User: The target is an ABC transporter from Klebsiella pneumoniae, possibly just one domain: MLNLQAVNHFYGNQHSLWNVDLVLRPGECIGVLGREGMGKTTLVNCIAGHLPVASGRMTWHDIGAPPQDLTPLSAQSRSAIGIGYVPQDKRIFSQLSVEENLHIALAAGKPGANASGGEIYEHFPELYALRQRKGASLSDDDQYQLALARALIVQPRLLILDEPSRGRGPRCLQKLADLLLRFKSRYRPDGAARRAAPALYPPGGGSLLCLAPGP

The starting minibinder has 72 residues: SFERELKRAELRVKQDEMMEYLVELLGMPPEAAKKIIRKAVAVWLGVDEDEGEEVEEILEELEEEFDEEENQ

Predicted complex (target, then binder):
């Protein structure tokens, strides 16, 4: 669970986030709609720890743990507690292969985990076929699939997607929807049938925050 | 040789991209990022004895670049 209370941010004299309130519960998916330039990327960067919060509170409350203040955590510490982020521009390594992109993310996200990212390909079978291809050789849709897989391979507790539908084809969007449904559906208070689920899902389920353009 | 120089340039670009991911997207301190990159490169190269000196040279250059970046 993520809870924002009156979060404010400035770029110098420009007030970019204005008393932002947000409540995201465990296993919940929330869409945040806004026009370009309305601070969606700024909001994500404040949550991820890349930008400082000028005022307000950001509370992290995972299942079975007491709430904690997110503000003093570094961006690395926020990633380590399970905040995953897929930026609008993907940030794919053009000279790394698909497999190399996934390997570095797994190495950074799980201490001692050294090669067992193979389960990610069960959710991204098209990436398996492309696993030796460099990121630069992929279509835009395949690059987005890679960015998503890279964020998911460490089983985040919260996944933040910045405008995931922008510029994507219908097949890519359908795969995204199917993956997000599976990511959310592993959240099971009763604990039934967890062994059938692929390794993408965190214990106790995941939460989603999607940032989308407004009307 | 020419082939060795091409491989060195490829590794340098890969290391630059990994630093961008680990430091800028994940917010990792540069020292921790360098350690992860060294491990990943060693694995990908399979600790090839013919290329061991090239990997060490590139990793040393990467360490020097990050020391310089501490001077904002």
């Amino acid at each position: 669970m993520l809870n924002l209370q009156a979060v404010n941010h400035f770029y110098g004299n420009q007030h970019s986030l204005w008393n932002v309130d947000l409540v995201l519960r465990p296993g919940e998916c929330i869409g945040v709609l806004g026009r370009e330039g309305m601070g969606k990327t700024t909001l994500v960067n404040c949550i991820a720890g890349h930008l400082p919060v000028a005022s307000g509170r950001m509370t992290w409350h995972d299942i079975g743990a007491p709430p904690q203040d997110l503000t003093p955590l570094s961006a690395q510490s926020r990633s380590a507690i399970g905040i995953g982020y897929v930026p609008q521009d993907k940030r794919i390594f053009s000279q790394l292969s698909v497999e190399e992109n996934l390997h570095i993310a797994l190495a950074a996200g799980k201490p001692g985990a050294n090669a067992s990212g193979g389960e990610i390909y069960e959710h991204f079978p098209e990436l398996y076929a492309l696993r030796q291809r460099k990121g630069a050789s992929l279509s835009d849709d395949d690059q987005y699939q890679l960015a998503l897989a890279r964020a998911l391979i460490v089983q985040p507790r919260l996944l933040i997607l910045d405008e995931p539908s922008r510029g994507r084809g219908p097949r890519c969007l359908q795969k995204l929807a199917d993956l997000l449904l599976r990511f959310k559906s592993r959240y099971r208070p009763d604990g039934a049938a967890r062994r059938a689920a692929p390794a993408l899902y965190p214990p106790g389920g995941g939460s989603l925050l999607c940032l989308a353009p407004g009307p | 040789s020419f082939e060795r120089e091409l491989k060195r340039a490829e590794l340098r670009v890969k290391q630059d991209e990994m630093m961008e991911y680990l430091v800028e997207l994940l917010g990792m301190p540069p020292e921790a990022a360098k350690k992860i990159i060294r491990k990943a490169v060693a694995v990908w190269l399979g600790v090839d004895e013919d290329e061991g000196e090239e990997v060490e040279e590139i990793l040393e250059e990467l360490e020097e670049e990050f020391d310089e970046e501490e001077n904002q």

Where do they meet?

Reply: The binder's first helix lies across a hydrophobic patch formed by target Phe93, Leu96 and Ile104, with salt bridges to target Arg91 and Glu100. Its second helix covers the target's helical stretch from Glu100 to Ala108. These structures and binding effects are all model predictions, so experiments might show something different.

User: Would E20T+L22E+L26F be predicted to bind better or worse than the start?

Reply: Far worse. In the first helix, binder Glu20 pairs with target Arg91, Leu22 touches target Ile104, and Leu26 makes a backbone hydrogen bond with target Gln76. The mutant has no reliable placement. Losing a salt bridge and putting charge against a hydrophobic residue could both contribute. The start remains the template, meaning the best design so far.

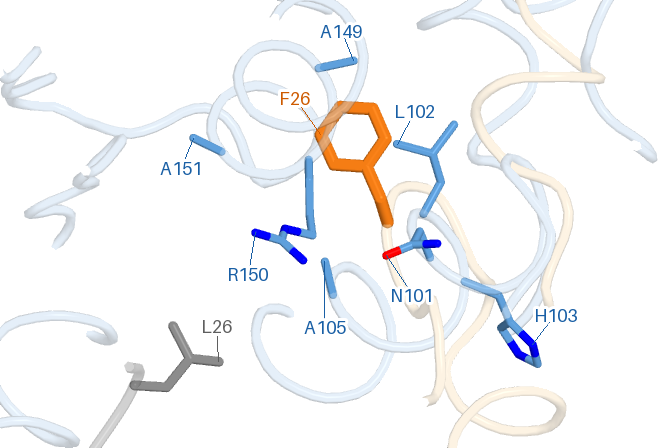
L26F is overlaid on the template's pose near target Asn101, Ala105 and Arg150, with the old side chain gray, the new orange and target residues blue. Throughout, dashed lines are the polar contacts of just the one model drawn; the discussion ignores those that don't recur across predictions.

User: Is K14L+E17K+L25K neutral for predicted binding?

Reply: No, it is highly detrimental. Binder Lys14 pairs with target Glu100, Glu17 hydrogen-bonds to target Ser94 and Gln95, and Leu25 rests against target Tyr85 and Pro87. The new contacts are uncertain, but lysine can neither accept hydrogen bonds like glutamate nor offer leucine's uncharged surface.

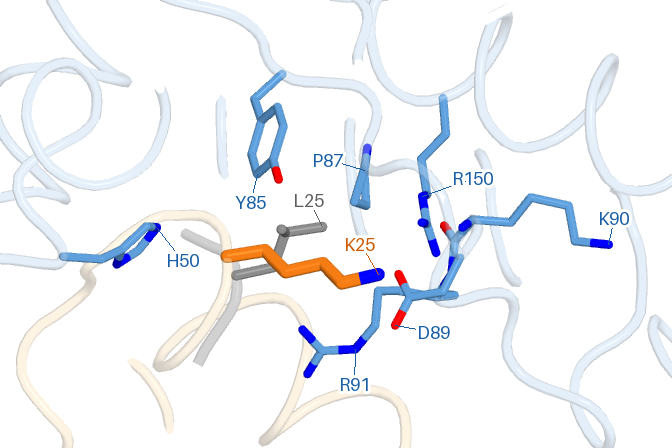
L25K is overlaid on the template's pose near target His50, Tyr85 and Pro87.

User: Does L26W+I36E+V43H show enhanced predicted affinity over the template?

Reply: No, greatly diminished. In the binder's second helix, Ile36 contacts target Ile104, Ala107 and Ala108, while Val43 meets target His103. Glutamate probably suits that nonpolar patch poorly, though with no dependable pose and three simultaneous changes, the cause stays open.

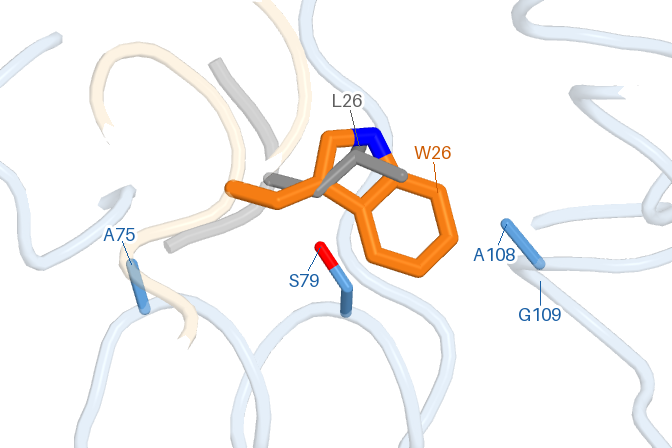
L26W is shown with target Ala75, Ser79 and Ala108.

User: What is the expected binding outcome of I36L?

Reply: Likely impaired relative to the template. Leucine keeps the hydrophobic character facing target Ile104, Ala107 and Ala108 but branches farther from the backbone. Shape may matter in this template, although the mutant cannot be placed well enough to show how.

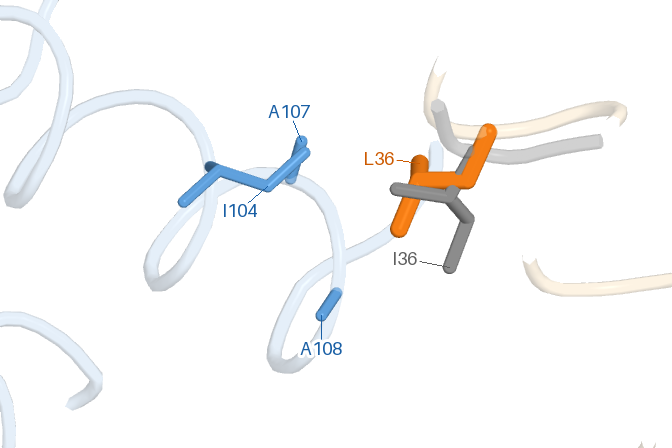
I36L is shown with target Ile104, Ala107 and Ala108.

User: Is the binder predicted to bind better with E24M?

Reply: No, worse. Binder Glu24, in the first helix, forms a salt bridge with target Arg91. Neutral methionine cannot replace that attraction, a plausible explanation even though its own contacts are unresolved.

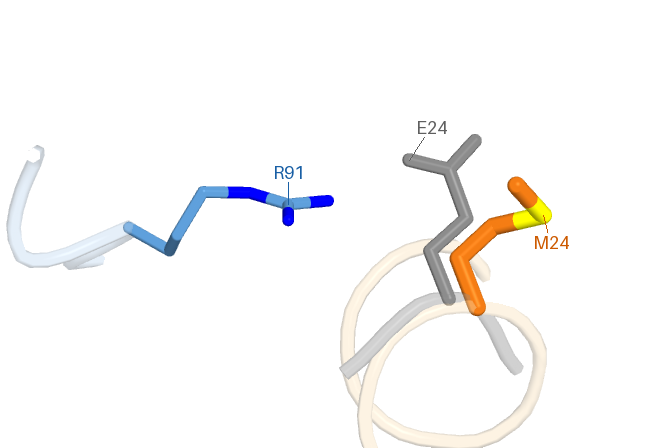
E24M is shown with target Arg91.

User: Would K14W+E17Y+L26W be expected to bind better or worse than the template?

Reply: Far worse. Three bulky aromatics enter the first helix, and no convincing pose emerges. They remove the charge that pairs with target Glu100 and the carboxylate that holds target Ser94 and Gln95. Either crowding or lost polar contacts could be responsible.

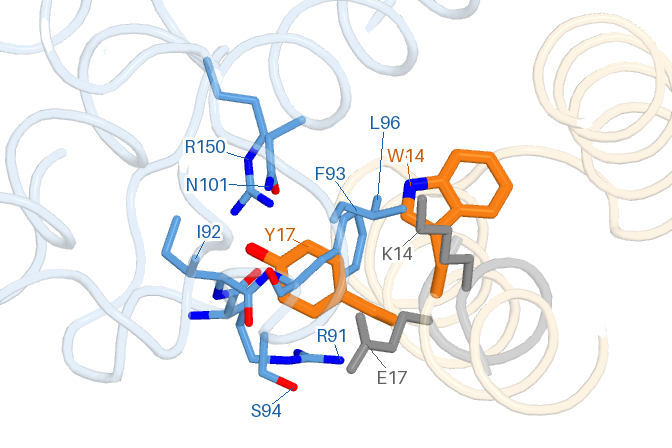
E17Y and K14W are overlaid on the template's pose near target Phe93, Ser94 and Leu96.

User: Is E17M+L26F+I36F neutral as far as modelled binding goes?

Reply: No, it is strongly detrimental. Methionine cannot reproduce binder Glu17's hydrogen bonds to the target's Ser94 loop, and the phenylalanines add bulk where the template meets target Gln76 and Ala108. The mutant's arrangement is uncertain, and these effects cannot be separated.

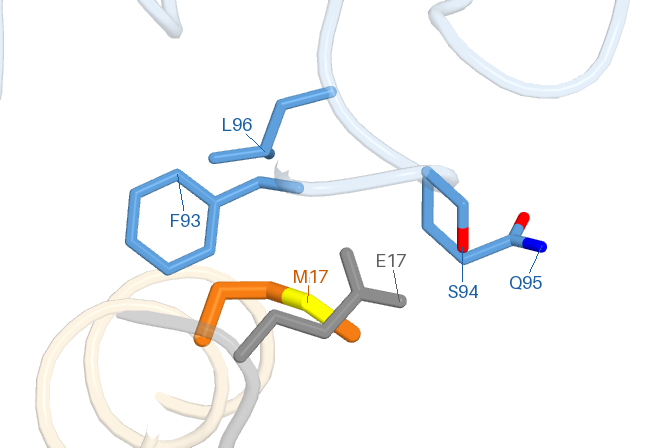
E17M is shown with target Phe93, Ser94 and Gln95.

User: Does M18A+E31A+W44R have higher computed affinity than the template?

Reply: No, lower. Binder Met18 covers target Leu96 and Ile104. In the second helix, Trp44 lies against target Leu96, Glu100 and His103, hydrogen-bonding to the last, while binder Glu31 has no lasting contact. Reduced hydrophobic coverage is a reasonable guess, with no trustworthy pose to support it.

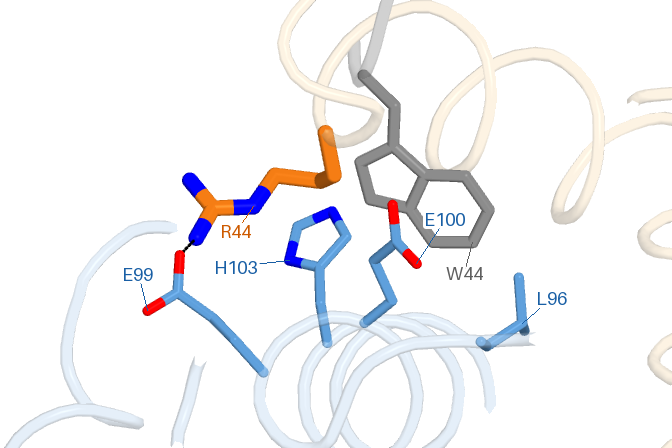
W44R is shown with target Leu96, Glu100 and His103.

User: Report the expected binding outcome of E10D.

Reply: Likely impaired. Binder Glu10, in the first helix, only grazes target Lys134. The shorter aspartate might fall out of reach, but its placement is unclear, and so faint a contact hardly explains the loss.

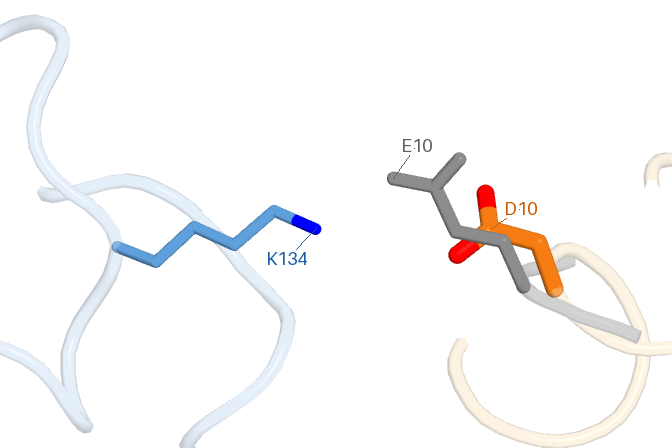
E10D is shown with target Lys134.

User: Does predicted binding improve with K14I?

Reply: Yes, by a large margin, and this mutant becomes the template. Binder Lys14 lies against target Leu96 and forms a salt bridge with target Glu100, whereas isoleucine contacts target Gln95. Elsewhere, binder Glu17, Met18 and Trp44 gain packing against target Ser94, Phe93 and Ile104, respectively. Binder Glu17 lets go of target Gln95, and binder Tyr21 of target Ile104. A compact hydrophobic side chain may let the helix settle in a way that outweighs the salt bridge.

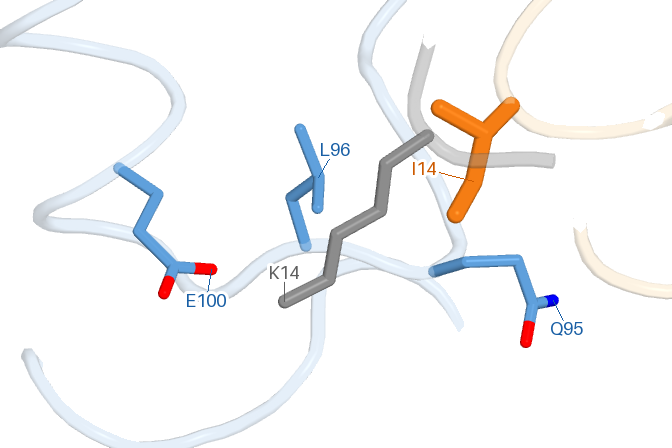
K14I is shown with target Gln95, Leu96 and Glu100.

User: Would V13I be predicted to bind better or worse than this template?

Reply: Neither; about the same. Valine and isoleucine at this first-helix position both touch target Gln95, so the extra carbon seems to add little. The template stays as it is.

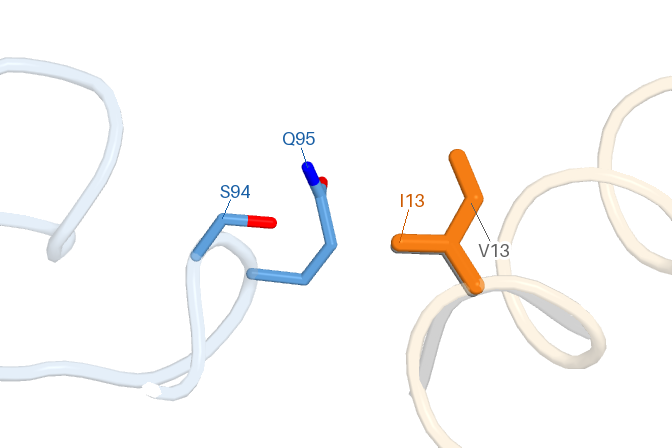
V13I is shown with target Ser94 and Gln95.

User: Is V13I+A42Y+W44K neutral for predicted binding?

Reply: No, it is beneficial, and all three changes join the template. Binder Trp44 contacts target Glu100 and Ile104, while its replacement, Lys44, lies along target Leu96 and Glu100 and forms a salt bridge with the latter. Binder Ile13 still touches target Gln95, and Tyr42 makes no persistent target contact. Binder Glu10 also gains contact with target Gln95 and a salt bridge to target Lys134. The new charge pairs may explain the gain, but no mutant isolates W44K, and the earlier combination containing the similarly charged W44R fares worse than its template.

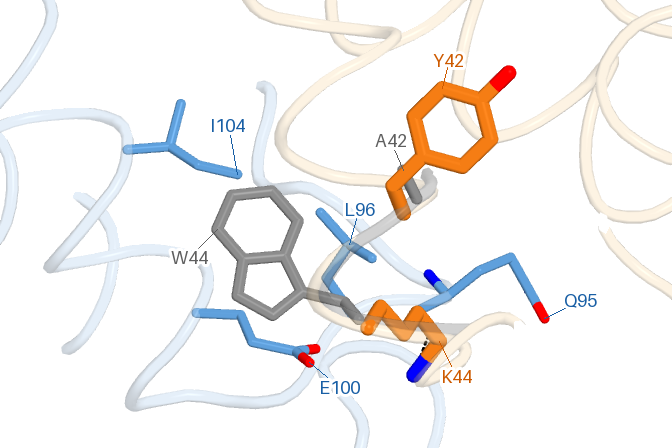
W44K and A42Y are shown with target Leu96, Glu100 and Ile104.

User: Does I14K+K44F+D67E show enhanced modelled affinity?

Reply: No, sharply diminished. Binder Ile14, now touching target Gln95 and Leu96, reverts to lysine, and phenylalanine cannot keep Lys44's salt bridge to target Glu100. Binder Asp67, in the third helix, has no stable target contact. The first two changes are therefore likelier causes, though the pose is unresolved.

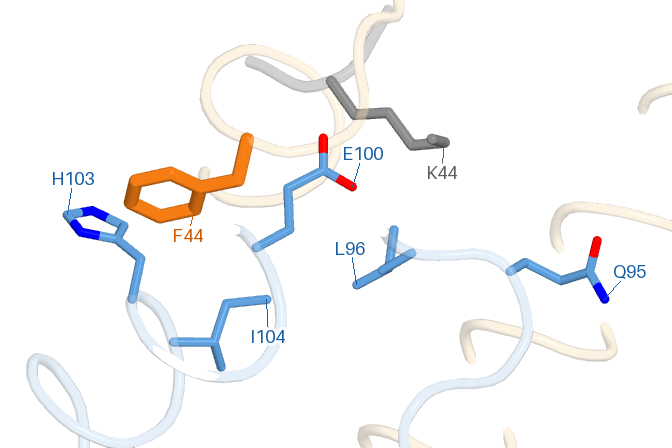
K44F is overlaid on the template's pose near target Leu96, Glu100 and His103.

User: What binding outcome is expected for Y21W+L22W+G27Y?

Reply: Likely severely impaired. Binder Tyr21 sits among target Phe93, Ala105 and Arg150. Binder Leu22 just brushes target Ala108, and Gly27, in the following loop, skims target Ala75 and Gln76. Enlarging all three may prevent close approach or strain the loop, but there is no reliable complex to inspect.

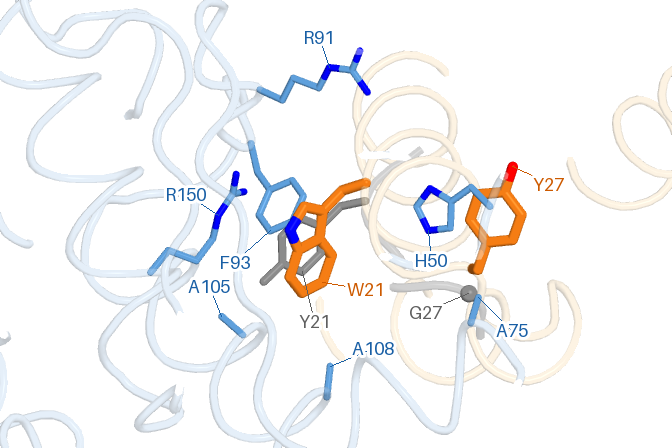
Y21W and G27Y are shown with target Ala75, Phe93, Ala105 and Arg150.

User: Is the current template predicted to bind better with I36L?

Reply: No, about the same, so the change is not kept. Binder Ile36 now only grazes target Ile104 and Ala108, and leucine rests against that alanine. The same change is unfavorable in the starting design, suggesting that this position tolerates more once its contacts are looser.

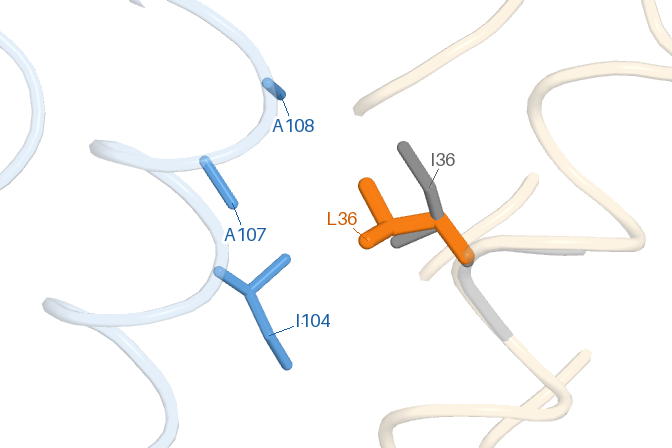
I36L is shown with target Ile104, Ala107 and Ala108.

User: Would E17P+L25Y+L26P be expected to bind better or worse?

Reply: Far worse. Binder Glu17 hydrogen-bonds to target Ser94, while the backbones of binder Leu25 and Leu26 bond to target His50 and Gln76. Prolines may distort the helix presenting these groups, and tyrosine may crowd target Tyr85 and Pro87. The mutant has no clear pose to distinguish these possibilities.

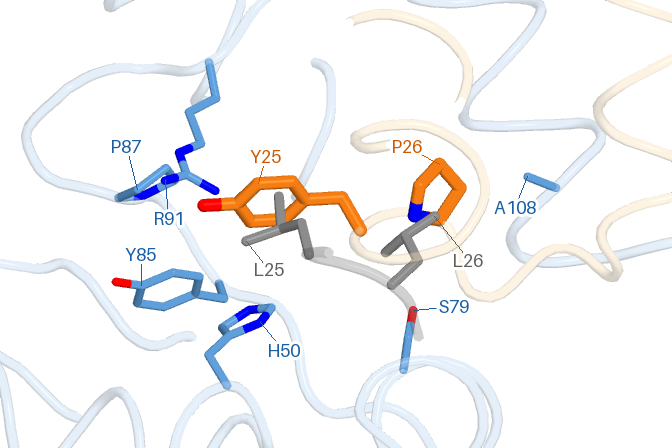
L25Y and L26P are shown with target His50, Tyr85 and Pro87.

User: Which design comes out best overall?

Reply: The one carrying V13I+K14I+A42Y+W44K, which has a confidently modelled interface and is predicted to bind far better than the start: SFERELKRAELRIIQDEMMEYLVELLGMPPEAAKKIIRKAVYVKLGVDEDEGEEVEEILEELEEEFDEEENQ

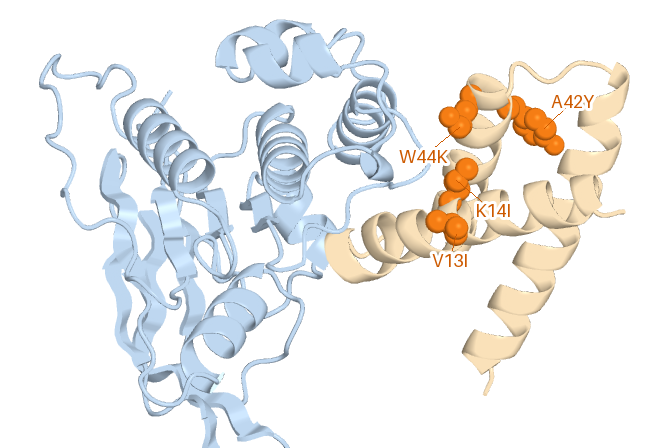
The whole final complex shows the target in pale blue and the binder in pale orange, with side chains that differ from the start as orange spheres.

User: What does this target want from a binder?

Reply: The predictions favor a hydrophobic face on the first helix. Isoleucine at binder position 14, beside target Gln95 and Leu96, is the one individually demonstrated gain, and either valine or isoleucine serves at 13. Binder Met18 and Tyr21 surround target Phe93, Leu25 meets target Tyr85 and Pro87, and farther along, binder Met28 and Ala40 cover target Ala108 and Ile104.

Around that face, they favor matched polar groups: binder Glu17 for target Ser94, Glu20 for target Arg91, Glu10 for target Lys134 and Lys44 for target Glu100, plus backbone hydrogen bonds from binder positions 25 and 26.

They disfavor shortening binder Glu10 or replacing Glu24 with methionine, at least in the starting design. Combined changes also argue, less directly, against replacing binder Glu17, putting charge at 22, 25 or 36, adding bulky aromatics around the end of the first helix, or placing prolines within it.